Mutating a nanobody against a Pseudomonas phage tail protein

Target, a Pseudomonas phage tail protein or possibly one domain of it: MIEVKDINVVEPVALVDESPVVPPAEVMVTFSDVSVKTDKTFVVTIAGNRCHVTQDYNEPLFQAVRAYLDDGGKFSKYSEDVVVESDPLVLARLWAETSLQTSETLVAQYRDSRDLGGITPITAVQFTALLTWRQALRDWPKAKRYPAESSRPNSPEWLSAVLKNDE

Starting nanobody, numbered sequentially along the chain: QVQLVESGGGLVQAGGSLRLSCAASGSTSSINLMGWYRQAPGKERELVAAIIIAGGSTYYADSVKGRFTISRDNAKNTVYLQMNSLKPEDTAVYYCAAFRVFSGETYWGQGTQVTVSS

Structure prediction before any mutation:
């Protein structure tokens, strides 16, 4: 546990709406669980709260964390806690179902136009790629690496443009 | 660009109800998934409810099933979260999110505070 003289405690910045606890100026500040961001600022734990430490907000604390690191203190690389630490299985299911439902109208439009002898919204080659991808989505839950995002079937590159035609 | 504006948060007693709204504006025609996330102090942001725009299928986190209902106004890109039987554990900032799933683009609102007192 590392103690810093009681000067300033930086509230966590912007990305997390925590009810701030502003410690009294005379309290010894200790920090733990040091993480280093790519921009060379820090995230640390103070009194149970994850706090972003920048030079602009609290230079004494920033320098104390830097000194700790310069002395060989343990740290981790900060992982952006962005949003989506929901169950990966849920996210994979939502992505697959969204993709199938969103593309279903295009399948129907193609078939209707073809059967009426009209101009189709995509080419036959594109339609085959569309159906192949849709089937890969249905088969995705059987893959050994499911639900990893890296195992997700890639949509055809042209698909997003076709679906955006209402601009 | 898509702009999301949440409203409807506030302070409510346990057992009470709130209705959150999220109005989407801008280039919304290719948004295919919208949802609500929440983040309580000291916790990671978690998915609460989602609705697939094309088919209208919904998802709910286990912790809110039967109590919360997500819905969409068919005439507008507005989604709602009806929150009934609120518990102190539901206290969080609630964020609206919109997704262009095929391009990987995600849009967030500024969040609205929900506080449930015992």
């Amino acid at each position: 546990m590392i103690e810093v003289k009681d000067i300033n405690v930086v509230e966590p910045v912007a990305l997390v709406d925590e009810s701030p606890v502003v410690p009294p100026a005379e309290v010894m500040v200790t920090f733990s669980d040091v993480s280093v961001k790519t921009d060379k600022t820090f995230v640390v734990t103070i009194a149970g709260n994850r706090c972003h430490v920048t030079q602009d907000y609290n230079e004494p604390l920033f320098q104390a964390v830097r000194a700790y690191l310069d002395d060989g203190g343990k740290f981790s690389k900060y992982s952006e806690d962005v949003v989506v630490e929901s169950d990966p299985l849920v996210l994979a299911r939502l992505w697959a179902e969204t993709s199938l439902q969103t593309s279903e109208t295009l399948v129907a439009q193609y078939r209707d136009s073809r059967d009426l002898g009209g101009i189709t919204p995509i080419t036959a080659v594109q339609f085959t790629a569309l159906l192949t991808w849709r089937q890969a989505l249905r088969d995705w839950p059987k893959a050994k690496r499911y639900p990893a995002e890296s195992s997700r079937p890639n949509s055809p590159e042209w698909l997003s443009a076709v679906l955006k035609n209402d601009e | 660009q898509v702009q999301l504006v949440e409203s409807g948060g506030g302070l409510v007693q346990a057992g009470g109800s709130l209705r959150l709204s999220c109005a989407a504006s801008g280039s919304t025609s290719s948004i295919n998934l919208m949802g609500w996330y929440r983040q309580a102090p000291g916790k990671e942001r978690e998915l609460v409810a989602a609705i697939i725009i094309a088919g209208g299928s919904t998802y709910y986190a286990d912790s809110v099933k039967g109590r919360f209902t997500i819905s969409r106004d068919n005439a507008k890109n507005t989604v709602y979260l009806q929150m009934n039987s609120l518990k102190p554990e539901d206290t969080a900032v609630y964020y609206c999110a919109a997704f262009r799933v095929f391009s990987g683009e995600t849009y967030w609102g500024q969040g609205t505070q929900v506080t449930v007192s015992s």

None of these binders was made or tested, and all structures and binding effects are predictions.

What F102Q did, basically, was reduce predicted binding. The binder's Phe102, in CDR3, had rested against the target's Ser99, Thr102, Trp133, Leu159 and Leu163. The mutant could not be placed reliably on the target, but a polar amide was probably a poor substitute among those tryptophan and leucine side chains.

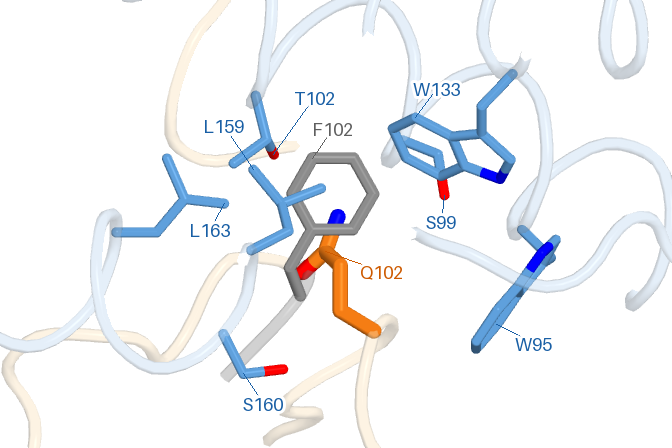
F102Q near the target's Trp133, Leu159 and Leu163, with the old side chain gray, the new one orange and target residues blue. The close-ups each come from a single predicted structure, whose polar contacts are dashed; some don't hold up in repeat predictions, and the text doesn't count them.

Predicted binding under F102Y was impaired, and the pose was again uncertain. Tyrosine kept the ring and added only a hydroxyl, which may have been too bulky or too polar for this largely hydrophobic patch. The starting design remained the best so far.

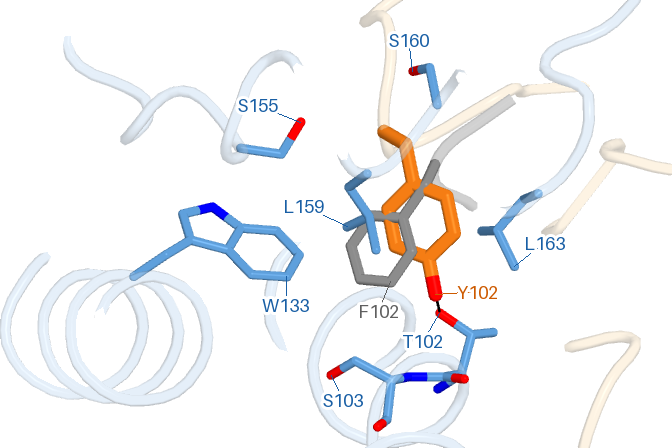
F102Y with the target's Thr102, Trp133, Leu159 and Leu163.

With N32L, the complex was predicted to form far less readily. The binder's Asn32, in CDR1, had touched Thr98 and Thr102 on a target helix. No dependable pose emerged for leucine, whose larger, nonpolar side chain may have suited those small polar residues less well.

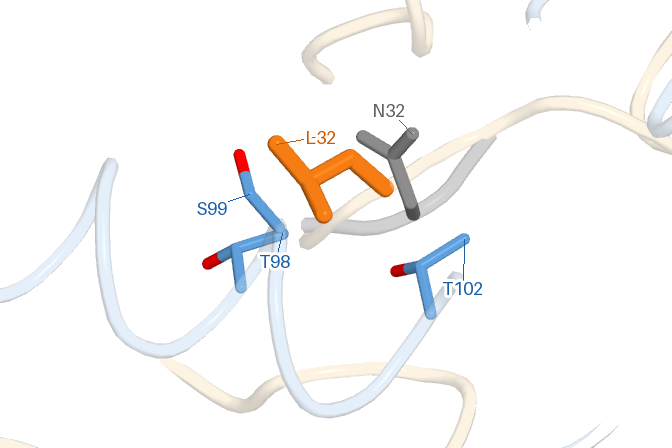
N32L laid onto the earlier design's pose, beside the target's Thr98 and Thr102.

Once S103E was in the sequence, predicted affinity was higher. Ser103 in CDR3 had made no lasting contact, whereas glutamate formed a hydrogen bond with the target's Ser160 as the pose shifted. Its longer reach probably brought an acceptor within range of that helix. This mutant became the best design so far.

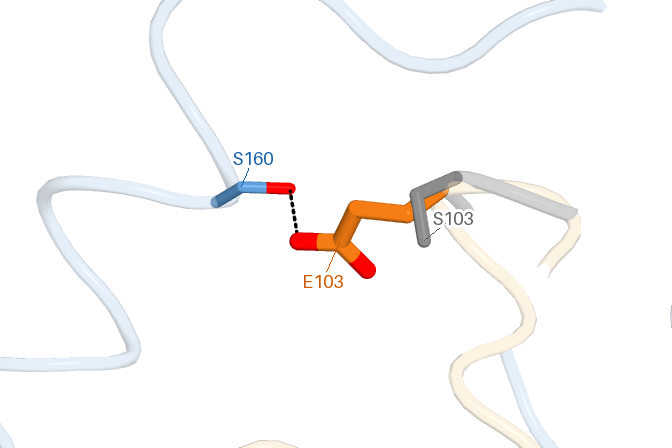
S103E and the target's Ser160, with the old binder laid onto the new pose.

For I52L+G56L+F102V, binding was expected to fall far below that of the best design so far. In CDR2, Ile52 had lain against the target's Glu97, Thr98 and Gln101, while Gly56 only grazed Gln101. The mutant reshaped these two side chains and shrank the one at 102. It had no trustworthy pose, and no single mutation could be blamed.

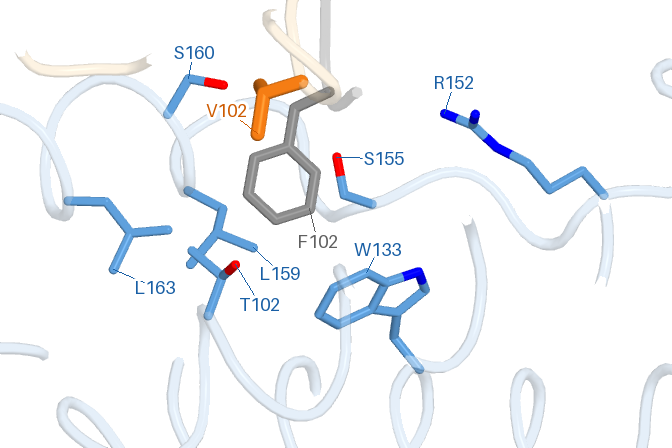
F102V laid onto the earlier design's pose, near the target's Trp133, Leu159 and Leu163.

The modelled interface of I52N+F102S+T106H was far worse than that of the best design so far, and its placement was unresolved. Two hydrophobic contact residues, the binder's Ile52 and Phe102, became polar, while Thr106 in CDR3 had had no regular contact to lose. Lost nonpolar packing was a plausible cause, though the three effects could not be separated.

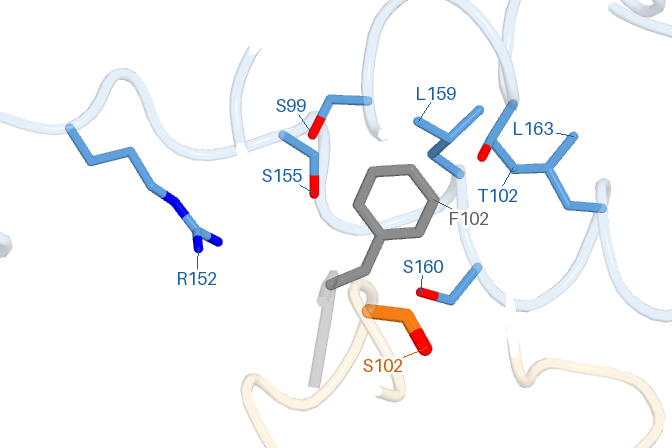
F102S laid onto the earlier design's pose, near the target's Thr102, Leu159 and Leu163.

L33I sharply reduced predicted binding. Leu33 in CDR1 had packed against the target's Leu94, and the mutant found no convincing pose. Isoleucine is similarly hydrophobic but branches closer to the backbone, so shape was probably what mattered.

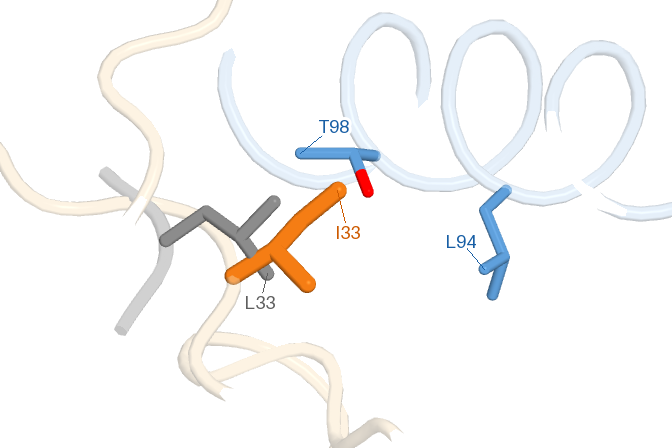
L33I beside the target's Leu94 and Thr98.

Modelled binding under T106E was impaired. The pose shifted, but neither threonine nor glutamate held a steady contact, so the contacts did not explain the loss. One possibility was repulsion from the target's acidic stretch around Asp81 and Glu85.

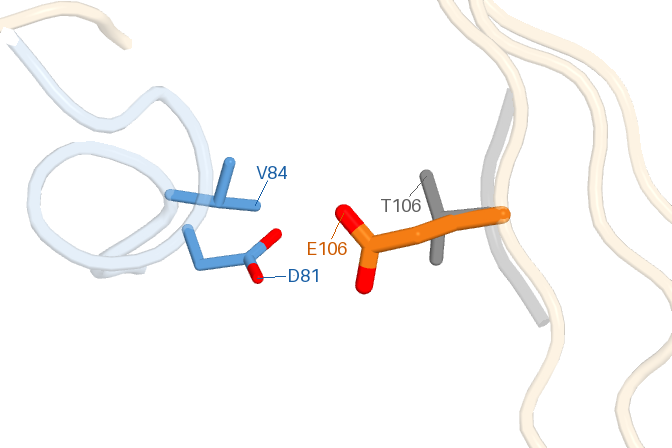
T106E near the target's Asp81 and Val84, with the old binder laid onto the new pose.

After F99R, the complex was expected to form much less readily. Phe99 in CDR3 had no consistent target contact in this design, and the mutant's pose was unreliable, leaving the cause unclear. The ring may have supported the CDR3 loop, or a charge may have been unwelcome near the target's Leu91 and Trp95.

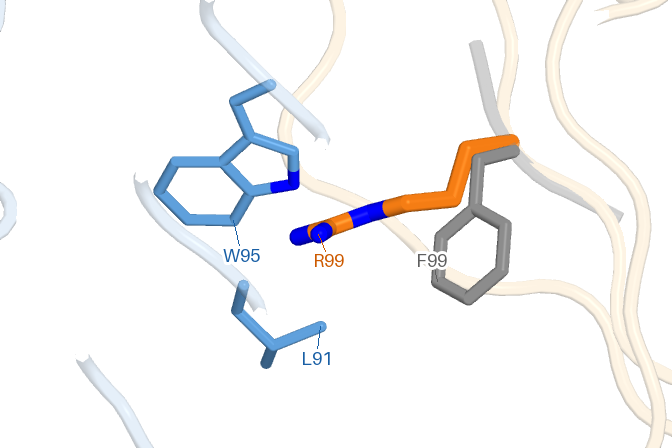
F99R laid onto the earlier design's pose, near the target's Leu91 and Trp95.

With G55D in place, predicted affinity was much lower. The backbone of Gly55 in CDR2 had formed a hydrogen bond with the target's Gln101. The mutant could not be positioned with confidence, but aspartate's charge or bulk may have disturbed this close approach.

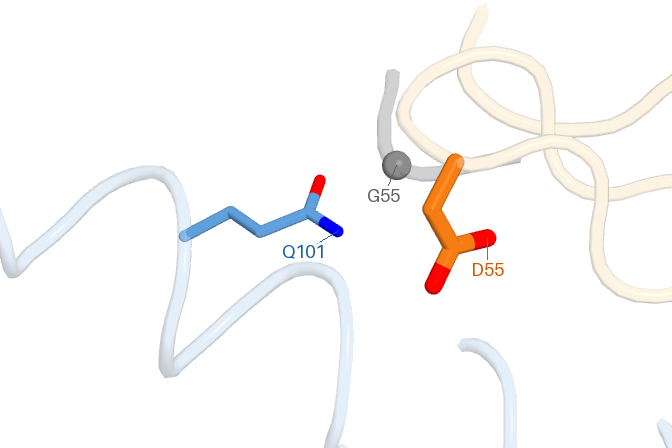
G55D next to the target's Gln101.

Binding of the V101P mutant was expected to decrease steeply relative to the best design so far. Val101 in CDR3 had packed against the target's Trp95 and Thr98 and made a backbone hydrogen bond to its Arg152. Proline lacks a backbone NH and restricts loop geometry, either of which might explain why no clear pose was found.

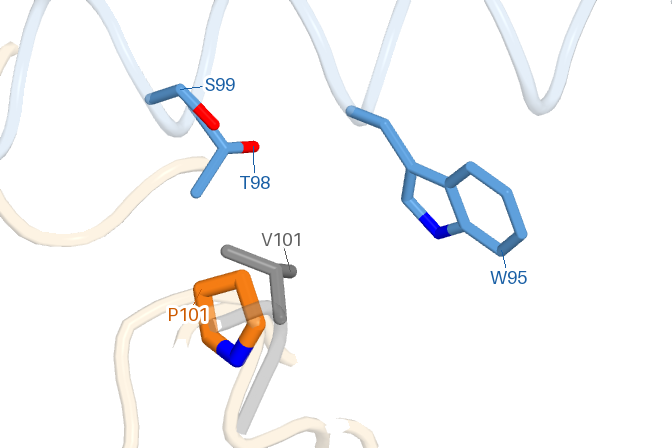
V101P laid onto the earlier design's pose, beside the target's Trp95, Thr98 and Ser99.

The computed interface of T106R was better than that of the best design so far. Where threonine had lacked a stable partner, arginine formed salt bridges with the target's Glu85 and Glu149. Together with the loss seen for glutamate, this suggested a preference for positive charge here.

The pose also shifted. The binder's Leu33 reached the target's Thr98, and its framework residues Tyr37 and Gln39 gained hydrogen bonds to the target's Glu85 and Val82 backbone, respectively. The binder's Ala50 left the target's Leu94, and its Gly55 lost the bond to Gln101. T106R was carried forward with S103E.

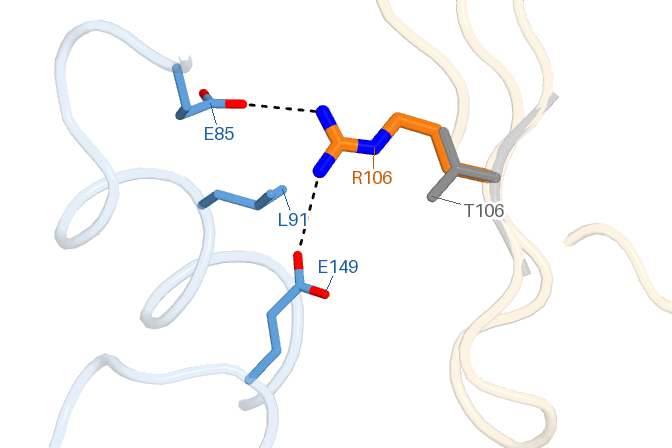
T106R with the target's Glu85 and Glu149, the old binder laid onto the new pose.

What A54P+G55S+F102V did was boost predicted binding. In CDR2, Ala54 had touched the target's Thr102, whereas proline packed against its Gln101. Ser55 made a hydrogen bond to that glutamine, which glycine had by then only brushed. Val102 gave up the ring's contacts with the target's Ser99, Thr102 and Trp133, but kept Leu159 and Leu163, added Ser160 and formed a backbone hydrogen bond to Ser155.

Elsewhere, the binder's Leu33 and Ile52 gained contact with the target's Leu94, and its Val101 with Ser99. The binder's Ile52 and Ser57 lost their links to Gln101, and its Arg45 lost a backbone bond to the target's Ser86. All three mutations were kept, though none could be credited alone. Since F102V had also appeared in a much poorer mutant, its company evidently mattered.

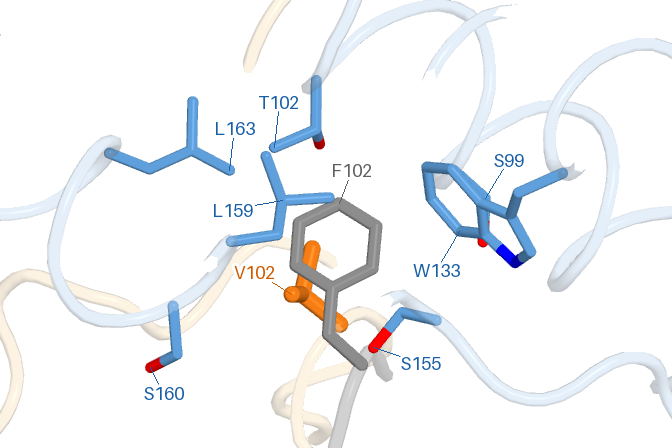
F102V among the target's Ser155, Leu159, Ser160 and Leu163.

Predicted binding under F99N+R100Y+R106E was severely impaired. The binder's Phe99 had by now settled against the target's Leu91 and Trp95, and asparagine lost both contacts. Arg100 in CDR3 had skimmed the target's Trp95, whereas tyrosine lay against its Lys164. Glu106 forfeited the salt bridge to the target's Glu85, and the binder's Tyr37 lost its bond to that residue as the framework slid along the target loop. Losing both hydrophobic packing and charge pairing probably contributed, in unknown shares.

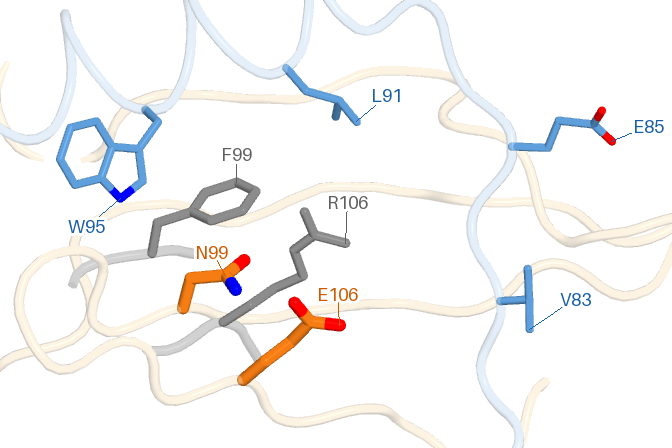
F99N and R106E with the target's Glu85, Leu91 and Trp95.

With Y59I+V101L+V102Y, the complex was predicted to form far less readily, and the pose was different. Tyr59 in CDR2 had covered the target's Val90 and Leu94, while isoleucine touched its Arg93 instead. Leu101 kept the target's Trp95 and Thr98 but exchanged Ser99 for Leu94. Tyr102 also lay on Trp95 and Thr98, abandoning valine's contacts from Ser155 to Leu163. The bulkier CDR3 may no longer have fitted, although the mutation at 59 could also have been responsible.

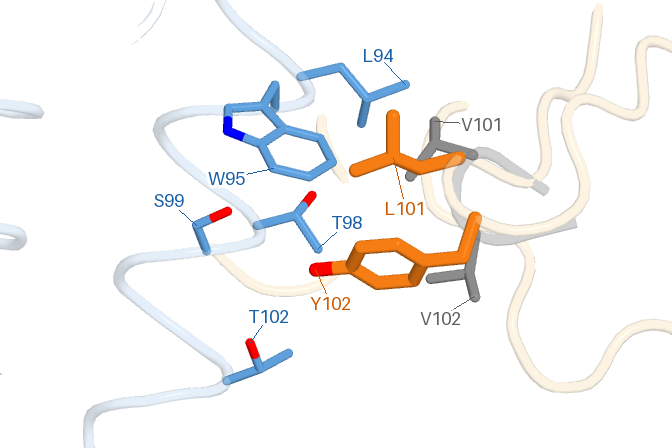
V102Y and V101L near the target's Leu94, Trp95 and Thr98, with the old binder laid onto the new pose.

Once I52L was introduced, predicted affinity was about unchanged. Isoleucine had contacted the target's Leu94, Glu97 and Thr98, whereas leucine touched Glu97 and Gln101. In the shifted pose, the binder's Pro54 and Trp108 reached the target's Thr102 and Glu80, respectively, and its Val101 made a backbone hydrogen bond to Trp95. Gains and losses apparently balanced, and the mutation was not kept.

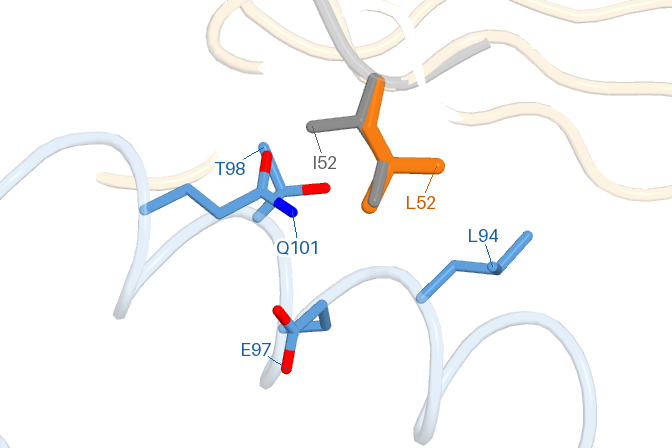
I52L beside the target's Leu94, Glu97, Thr98 and Gln101, with the old binder laid onto the new pose.

The best design overall carried A54P+G55S+F102V+S103E+T106R. It had a confidently modelled interface and was predicted to bind far better than the starting nanobody.

Final sequence: QVQLVESGGGLVQAGGSLRLSCAASGSTSSINLMGWYRQAPGKERELVAAIIIPSGSTYYADSVKGRFTISRDNAKNTVYLQMNSLKPEDTAVYYCAAFRVVEGERYWGQGTQVTVSS

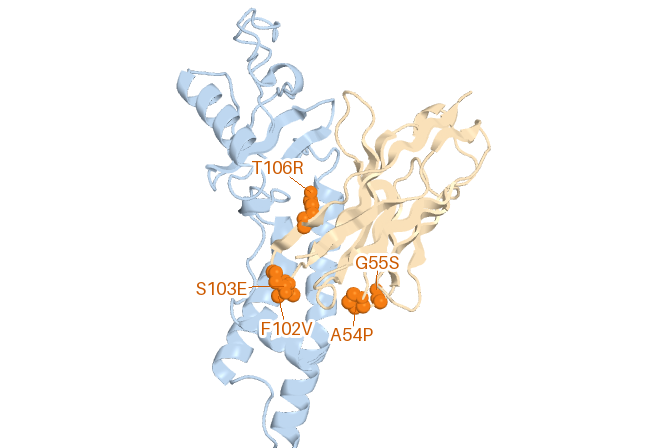
The final complex, with the target pale blue, the binder pale orange and the side chains that differ from the start as orange spheres.

The predictions favored a binder that covered the target helix from Val90 to Thr102 with closely fitting, mostly hydrophobic side chains: Leu33, Tyr59, Phe99, Val101 and either isoleucine or leucine at 52. At the helix's polar end, the binder's Asn32 met Thr98, while its Pro54 and small, neutral Ser55 met Gln101. The target's Leu159 and Leu163 suited a nonpolar residue at binder position 102, phenylalanine at first and valine in the final combination, with glutamate at 103 bonding to the target's Ser160. The target loop from Val83 to Ser86 was held by the framework's Tyr37, Glu44 and Arg45, and its Glu85 favored a long, positive side chain at binder position 106.

The predictions argued against negative charge at binder positions 55 and 106, glutamine or tyrosine at 102, arginine at 99, proline at 101 and leucine at 32. Even the conservative change to isoleucine at 33 was heavily disfavored, suggesting that this surface needed the right shape as well as the right chemistry.